Design review of a minibinder against a cytochrome b5 heme-binding domain protein

The target is a cytochrome b5 heme-binding domain-containing protein from Pleistophoridae, and the sequence used may be a single domain of it.

Target sequence: MPKKLNRDIVSQHNNEKSCWVIYNSCVYDVTNYLNVHPGGSRILLRYGGKDITEIFDAVHKHVDIHKILEDNFIGYLD

Starting binder, 69 residues: QELKKKNLKGLSKKELINILEDTIVNNAELVIKIKKEGGDSKAARKRIKRESKPYKDYMKEVIEAIKKQ

Structure prediction before any mutation:
């Protein structure tokens, strides 16, 4: 069962040591992605702890974020 | 928001890729801001085209610098 995650908790994960992003109410832990895939990681770090839906869709047209970050999904925003 | 160009001469491929990514995101943020202020109006579309052009031209410049690596 996916977790329901509090906004205040998500917002604390905003740096290279722990980075989470919100996309359409889905929360992804992208910390490992930043460490092993430096290309394409700057938008994720810039939006650490924040909702990335609008900017991600503007930058990555026709990209399914769930397929890219499938293994990084940790829950839904409460 | 003003486009701030860096001197690309002598930068590493990694540094150039970082500049490209930042420029793409900065342009997207500009477009989002204009749409929030003016919606999908004809004036907003003209403003987007005008104000994005320096960002798109700079993206091309950075891409060419990457190819020379």

The site on the target comprises a loop (Pro38, Gly39 and Gly40), a helical stretch (Ser41, Arg42, Ile43, Arg46 and Tyr47) and a further helical patch (Glu54, Ile55, Ala58 and Val59). Every structure and binding outcome here comes from prediction, and none has been measured.

The starting binder meets this site with its first helix. Its Asn18 and Glu21 lie against target Arg42, and its Asp22, Asn26 and Glu29 make polar contacts with target Arg46. Binder Ile24, Val25 and Ile32 supply nonpolar packing, and binder Lys36 pairs with target Glu54. Each trial mutates the parent, meaning the best design so far.

Trial 1. The Ala28→Gln mutation is predicted to be detrimental. In the parent, binder Ala28 sits on the first helix and just grazes target Ile55, Ala58 and Val59. With glutamine there is no reliable model of the complex, so the new contacts cannot be read. A longer, polar side chain may fit poorly against this nonpolar patch. The starting design remains the parent.

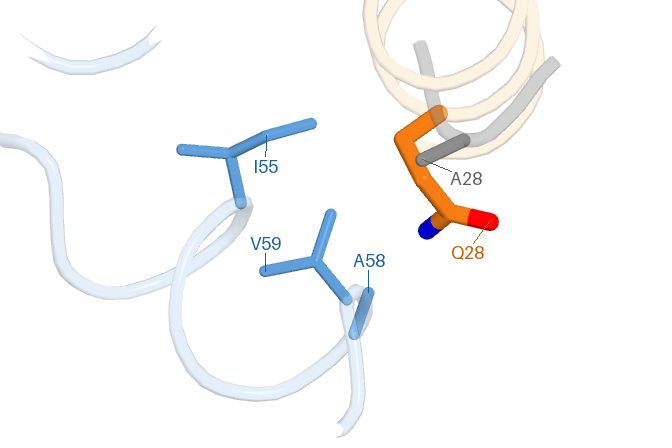
Ala28→Gln, with the old side chain in gray, the new one in orange, and target Ile55, Ala58 and Val59 in blue. Each close-up shows one of several predicted models, with close polar atoms joined by dashes; the text counts only contacts that most of the models share.

Trial 2. Set against the parent, the Asn26→Gln variant is inferior in predicted binding. Binder Asn26, on the first helix, hydrogen-bonds to target Arg46, whereas the variant cannot be placed on the target with confidence. Glutamine keeps the amide but carries it one carbon farther out, which suggests that reach matters here as well as polarity. Asn26 stays.

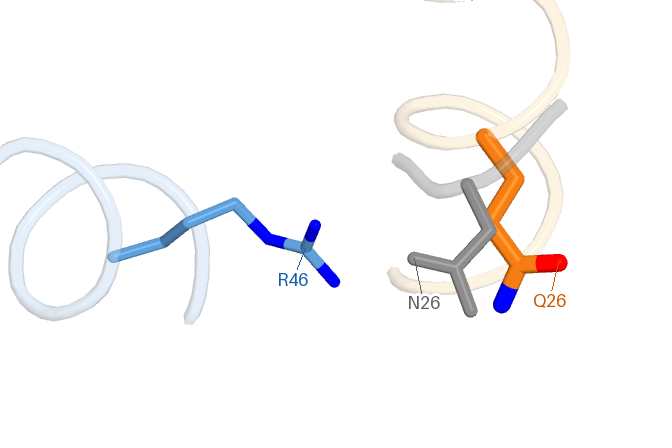
Asn26→Gln, shown with target Arg46.

Trial 3. Predicted binding to the target is reduced after Ala28→Val. Alanine's light contact with target Ile55, Ala58 and Val59 gives way to an uncertain binding arrangement. Valine is nonpolar, so polarity alone cannot explain the losses at this position. Added bulk is the likelier common cause, and valine also suits a helix less well than alanine does. The parent is unchanged.

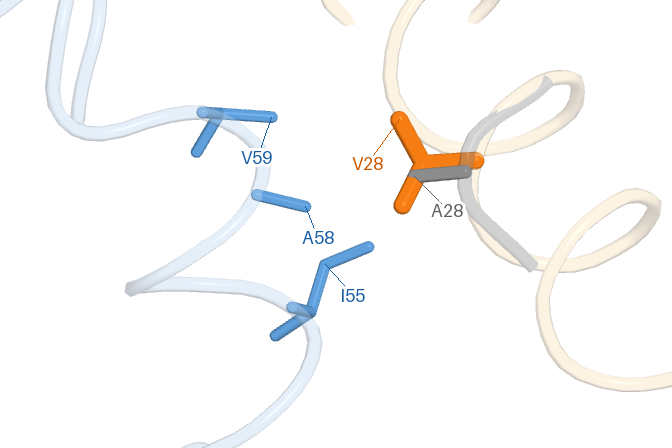
Ala28→Val, shown with target Ile55, Ala58 and Val59.

Trial 4. Following Ala28→Arg, the complex is predicted to be less stable. Arginine might in principle reach from alanine's place beside target Ile55, Ala58 and Val59 to an acidic neighbor such as target Glu54, but no dependable pose emerges to support this. The result fits the idea that the position prefers a small side chain, and alanine is kept.

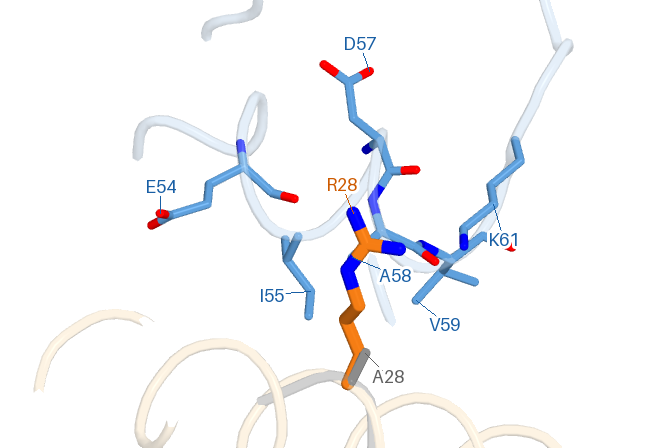
Ala28→Arg, with the variant laid onto the parent's pose beside target Glu54, Ile55, Asp57, Ala58, Val59 and Lys61.

Trial 5. Made together, Glu21→Thr and Lys46→Ala are predicted to be beneficial. Binder Glu21, on the first helix, hydrogen-bonds to the backbone of target Gly40 and rests against Arg42. Threonine instead bonds to the backbone of target Gly39 and lies against Ile43. Binder Asn18 gains a backbone hydrogen bond with target Arg42, and binder Val25 trades contact with target Arg46 for Tyr47. Binder position 46, on the second helix, has no lasting contact with the target before or after. Threonine's hydroxyl and methyl plausibly suit a spot where exposed backbone adjoins a nonpolar side chain, but neither mutation is tested alone, so the credit belongs to the pair. Both are carried forward.

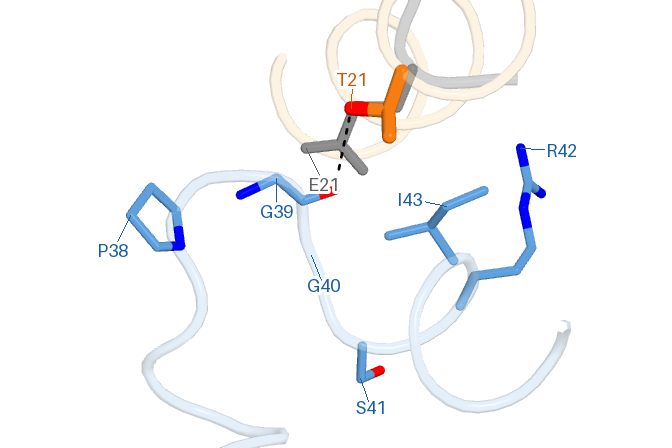
Glu21→Thr, shown with target Pro38, Gly39, Gly40, Ser41, Arg42 and Ile43.

Trial 6. The variant carrying Ile17→Leu and Val25→Gln, both on the first helix, is far inferior to the new parent in predicted binding. In the parent, binder Ile17 brushes target Pro38 and Gly39, while binder Val25 nestles among target Ile43, Tyr47 and Ile55. The variant yields no trustworthy pose. Placing an amide in that hydrophobic cluster is a plausible cost, although this trial cannot separate the two mutations. Neither is kept.

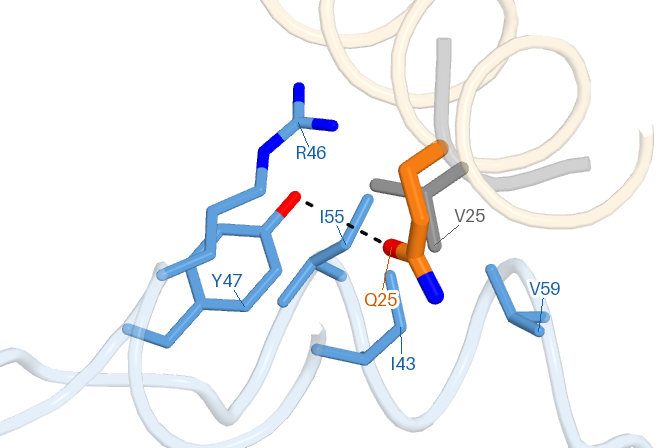
Val25→Gln, shown with target Ile43, Arg46, Tyr47, Ile55 and Val59.

Trial 7. Predicted binding is greatly improved after Ile24→Lys. This first-helix position lies against target Val59 both before and after. Lysine's long aliphatic stem can presumably do that job while its charged tip reaches water. Elsewhere, binder Glu15 gains a salt bridge with target Arg42, and binder Lys6 comes near the same arginine despite their like charges. Binder Asn18 loses its backbone hydrogen bond with Arg42, and binder Asp22 its salt bridge with target Arg46. These mixed changes do not readily explain so large a gain. The variant becomes the parent.

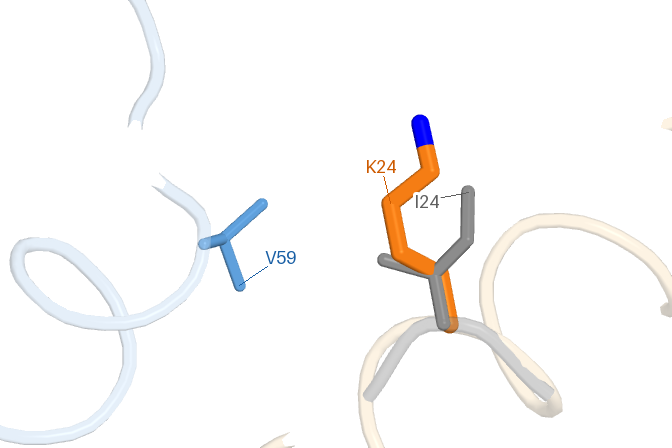
Ile24→Lys, shown with target Val59.

Trial 8. Following Lys5→Arg, the modelled complex is about equally stable. Binder position 5 lies in a loop, where neither side chain holds a contact with the target. Exchanging one positive residue for another away from the interface would be expected to matter little. The parent keeps Lys5.

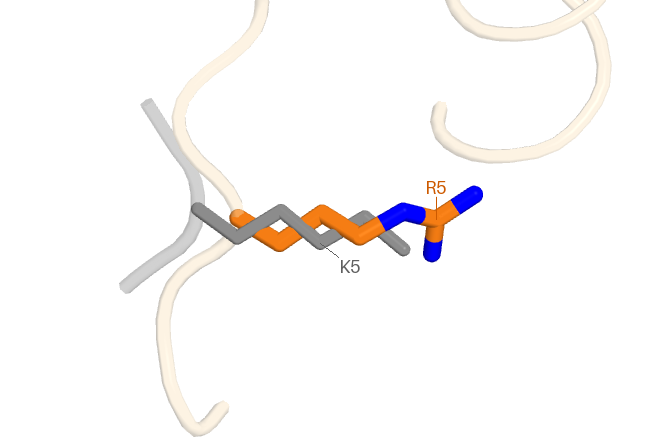
Lys5→Arg, with no target residue near enough to be drawn.

Trial 9. The combination of Val25→Ile and Lys56→Phe is predicted to be strongly detrimental. Binder residue 25 still meets target Tyr47 and Ile55, but isoleucine leaves Ile43 and reaches Val59. Binder position 56, on the second helix, makes no persistent target contact in either form. Binder Glu15 loses its salt bridge with target Arg42, binder Lys6 is no longer near that arginine, and binder Ile17 comes off target Gly39. The larger residue at 25 may shift the helix, though an effect of Phe56 cannot be excluded. Both mutations are dropped.

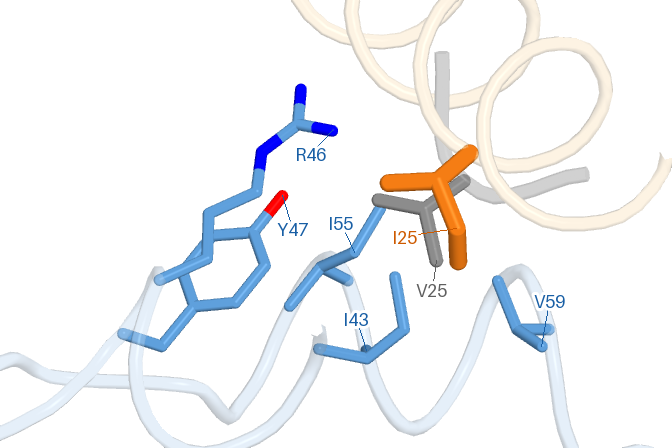
Val25→Ile in the double mutant, shown with target Ile43, Arg46, Tyr47, Ile55 and Val59.

Trial 10. With Val25→Ile alone, predicted binding is far inferior to the parent's. Isoleucine retains valine's contacts with target Ile43, Tyr47 and Ile55 and adds Val59, while binder Asn18 gains a hydrogen bond to target Arg42. Yet binder Glu15 and Lys6 again part from Arg42, and binder Ile17 from target Gly39. This mutation is therefore enough for a large loss without Phe56. One extra carbon seems to change how the helix sits, so more local contact need not mean a better interface. Val25 stays.

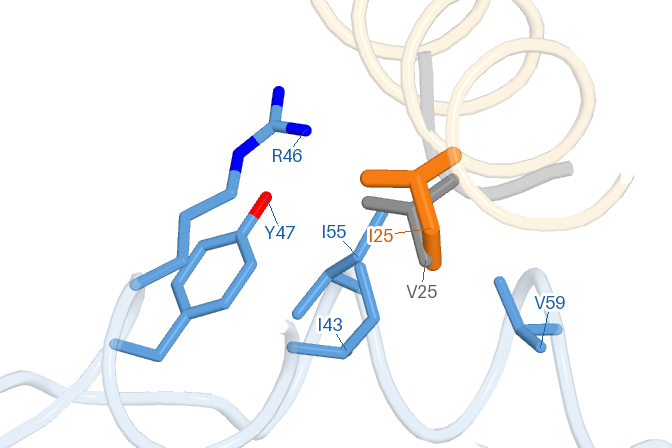
Val25→Ile alone, shown with target Ile43, Arg46, Tyr47, Ile55 and Val59.

Trial 11. After Lys36→Tyr, computed binding is reduced. Binder Lys36, toward the end of the first helix, forms a salt bridge with target Glu54, whereas tyrosine finds no stable partner on the target. The simplest reading is that the charge pair contributes and a neutral ring offers nothing in its place. Lysine is retained.

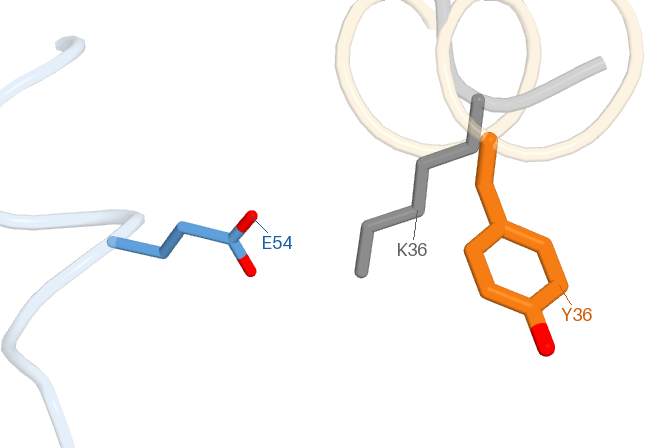
Lys36→Tyr, shown with target Glu54.

Trial 12. Following Ala28→Met, the complex is predicted to be much less stable. Despite its length, methionine only skims target Ile55, Ala58 and Val59, as alanine does. Binder Asp22 regains its salt bridge with target Arg46, but binder Glu15 and Lys6 leave target Arg42, and binder Ile17 leaves target Gly39. Glutamine, valine, arginine and methionine differ widely in chemistry and all fare worse than alanine, which points to size as the shared problem. The parent stands.

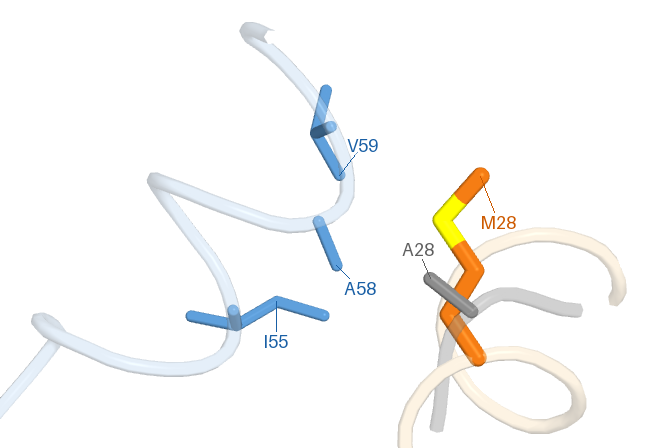
Ala28→Met, shown with target Ile55, Ala58 and Val59.

Trial 13. The Asp22→His mutation is computed to be highly detrimental. Binder Asp22, on the first helix, forms a salt bridge with target Arg42. Histidine replaces this with a hydrogen bond and leans on target Ile43, while binder Asn18 gains a hydrogen bond to the backbone of target Gly39. Binder Glu15 and Lys6 again separate from Arg42, and binder Ile17 from Gly39. A mostly neutral ring appears to be a poor substitute for a carboxylate beside the target's arginines. Asp22 is kept.

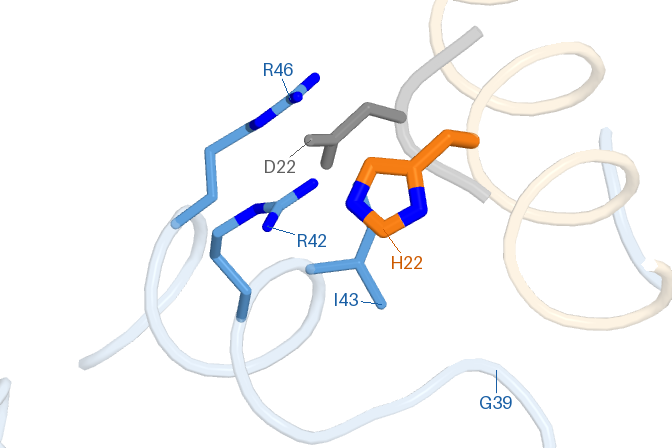
Asp22→His, shown with target Gly39, Arg42, Ile43 and Arg46.

Trial 14. Compared with the parent, the Asn26→Phe variant is far inferior in modelled binding. The ring lies against target Arg46 but cannot accept the hydrogen bond that asparagine makes with it. Together with the glutamine result, this suggests that the position needs a polar group at asparagine's particular reach. The mutation is discarded.

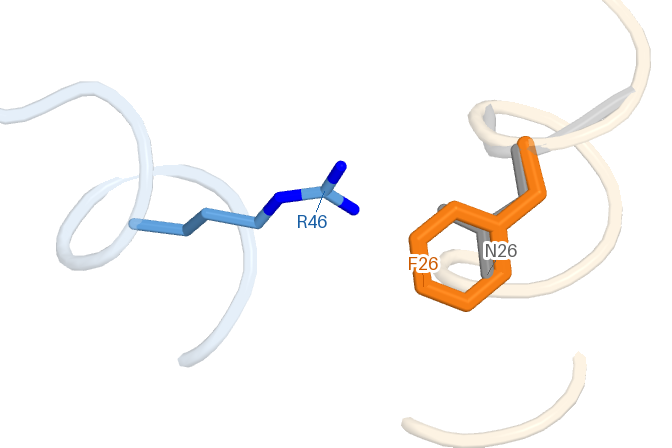
Asn26→Phe, shown with target Arg46.

Trial 15. Binding is expected to be reduced after Val25→Thr. Threonine has nearly valine's shape and touches the same target residues, Ile43, Tyr47 and Ile55, so the contacts alone do not explain the loss. The likely cost is a hydroxyl replacing a methyl in largely nonpolar surroundings. The parent keeps valine.

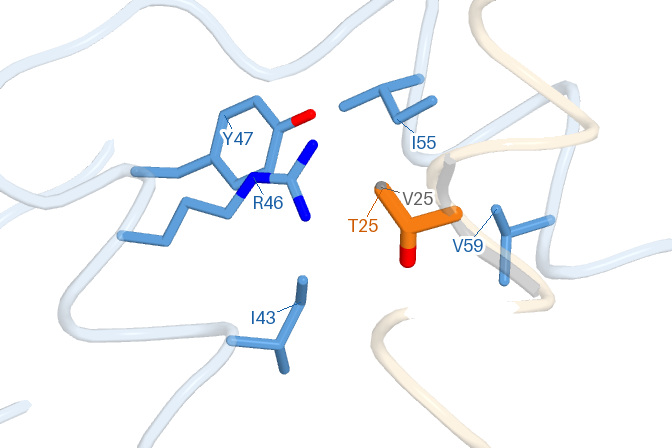
Val25→Thr, shown with target Ile43, Arg46, Tyr47, Ile55 and Val59.

Trial 16. Following Asp22→Gln, the modelled complex is much less stable. Aspartate's salt bridge with target Arg42 disappears, and glutamine makes only glancing contact with target Ile43 and Arg46. Binder Glu15 and Lys6 also move away from Arg42, and binder Ile17 from target Gly39. As with histidine, the missing negative charge is the probable cause, although both replacements are also larger. Aspartate stays.

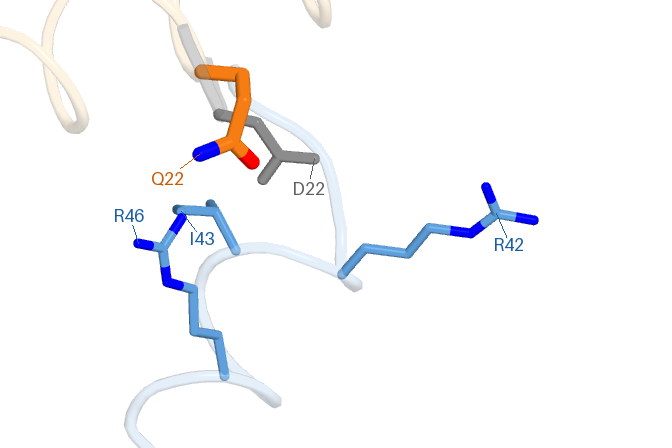
Asp22→Gln, shown with target Arg42, Ile43 and Arg46.

Trial 17. The Ile19→Glu mutation is predicted to be beneficial. Binder Ile19, on the first helix, scarcely reaches target Arg42, whereas glutamate forms a salt bridge with it. Binder Glu15 gives up its own bridge to Arg42, binder Asp22 recovers its bridge to target Arg46, and binder Val25 loses contact with target Tyr47. An acid at 19 seems to arrange the binder's negative charge better around the target's arginines. This variant becomes the parent.

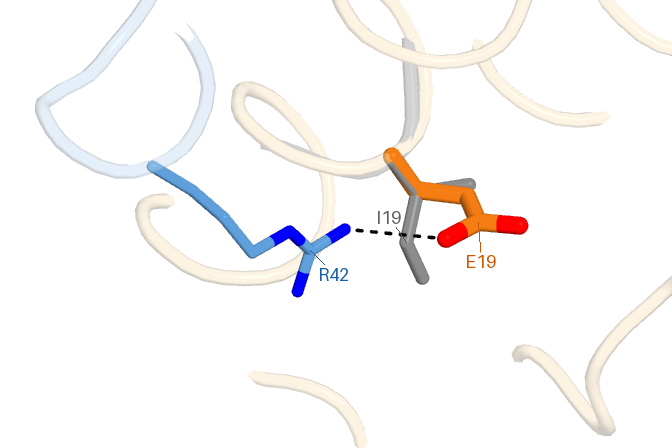
Ile19→Glu, shown with target Arg42.

Trial 18. The Ile17→Leu variant is inferior to this parent in predicted binding. Binder Ile17 rests on target Gly39, while leucine only brushes Pro38 and Gly39. Binder Val25 regains contact with target Tyr47, evidently without making up the difference. Isoleucine's branching may fit the loop more closely. The same mutation may thus have contributed to the loss in trial 6, though that parent is different. Ile17 is retained.

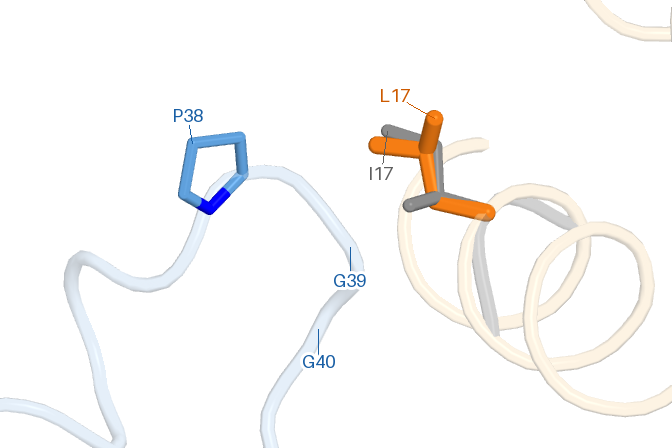
Ile17→Leu, shown with target Pro38, Gly39 and Gly40.

The best design overall is the variant from trial 17, which carries Ile19→Glu, Glu21→Thr, Ile24→Lys and Lys46→Ala. It is predicted to bind far better than the starting design, and its interface is modelled with confidence.

Final sequence: QELKKKNLKGLSKKELINELTDTKVNNAELVIKIKKEGGDSKAARARIKRESKPYKDYMKEVIEAIKKQ

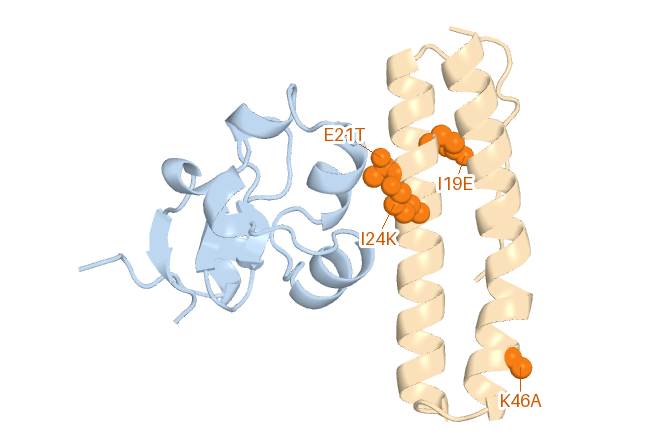
The whole final complex, with the target in pale blue, the binder in pale orange and the side chains that differ from the start as orange spheres.

The predictions favor a binder that lays one helix across the site and presents acidic and short polar side chains to the target's arginines. Binder Glu19 and Asp22 pair with target Arg42, while Asp22 and Glu29 pair with target Arg46. Binder Asn26 also hydrogen-bonds to Arg46, and Glu29 to target Tyr47. At the loop end, binder Ile17 and Thr21 fit against target Gly39, and binder Asn18 bonds to the backbone of target Ser41 and Arg42. Thr21 is tested only alongside Ala46, and the roles of Asn18 and Glu29 rest on modelled contacts alone.

Over the nonpolar patch, the predictions favor close fit over bulk: valine at binder position 25 against target Ile43 and Ile55, alanine at 28, and lysine rather than isoleucine at 24 beside target Val59. Beyond these, the untested binder Ile32 covers target Glu54 and Ile55, and a positive side chain at 36 pairs with Glu54. The changes they disfavor in the binder are enlarging Ala28, making Val25 bigger or more polar, replacing Asn26 with a longer or aromatic residue, removing the charge of Asp22 or Lys36, and exchanging Ile17 for leucine.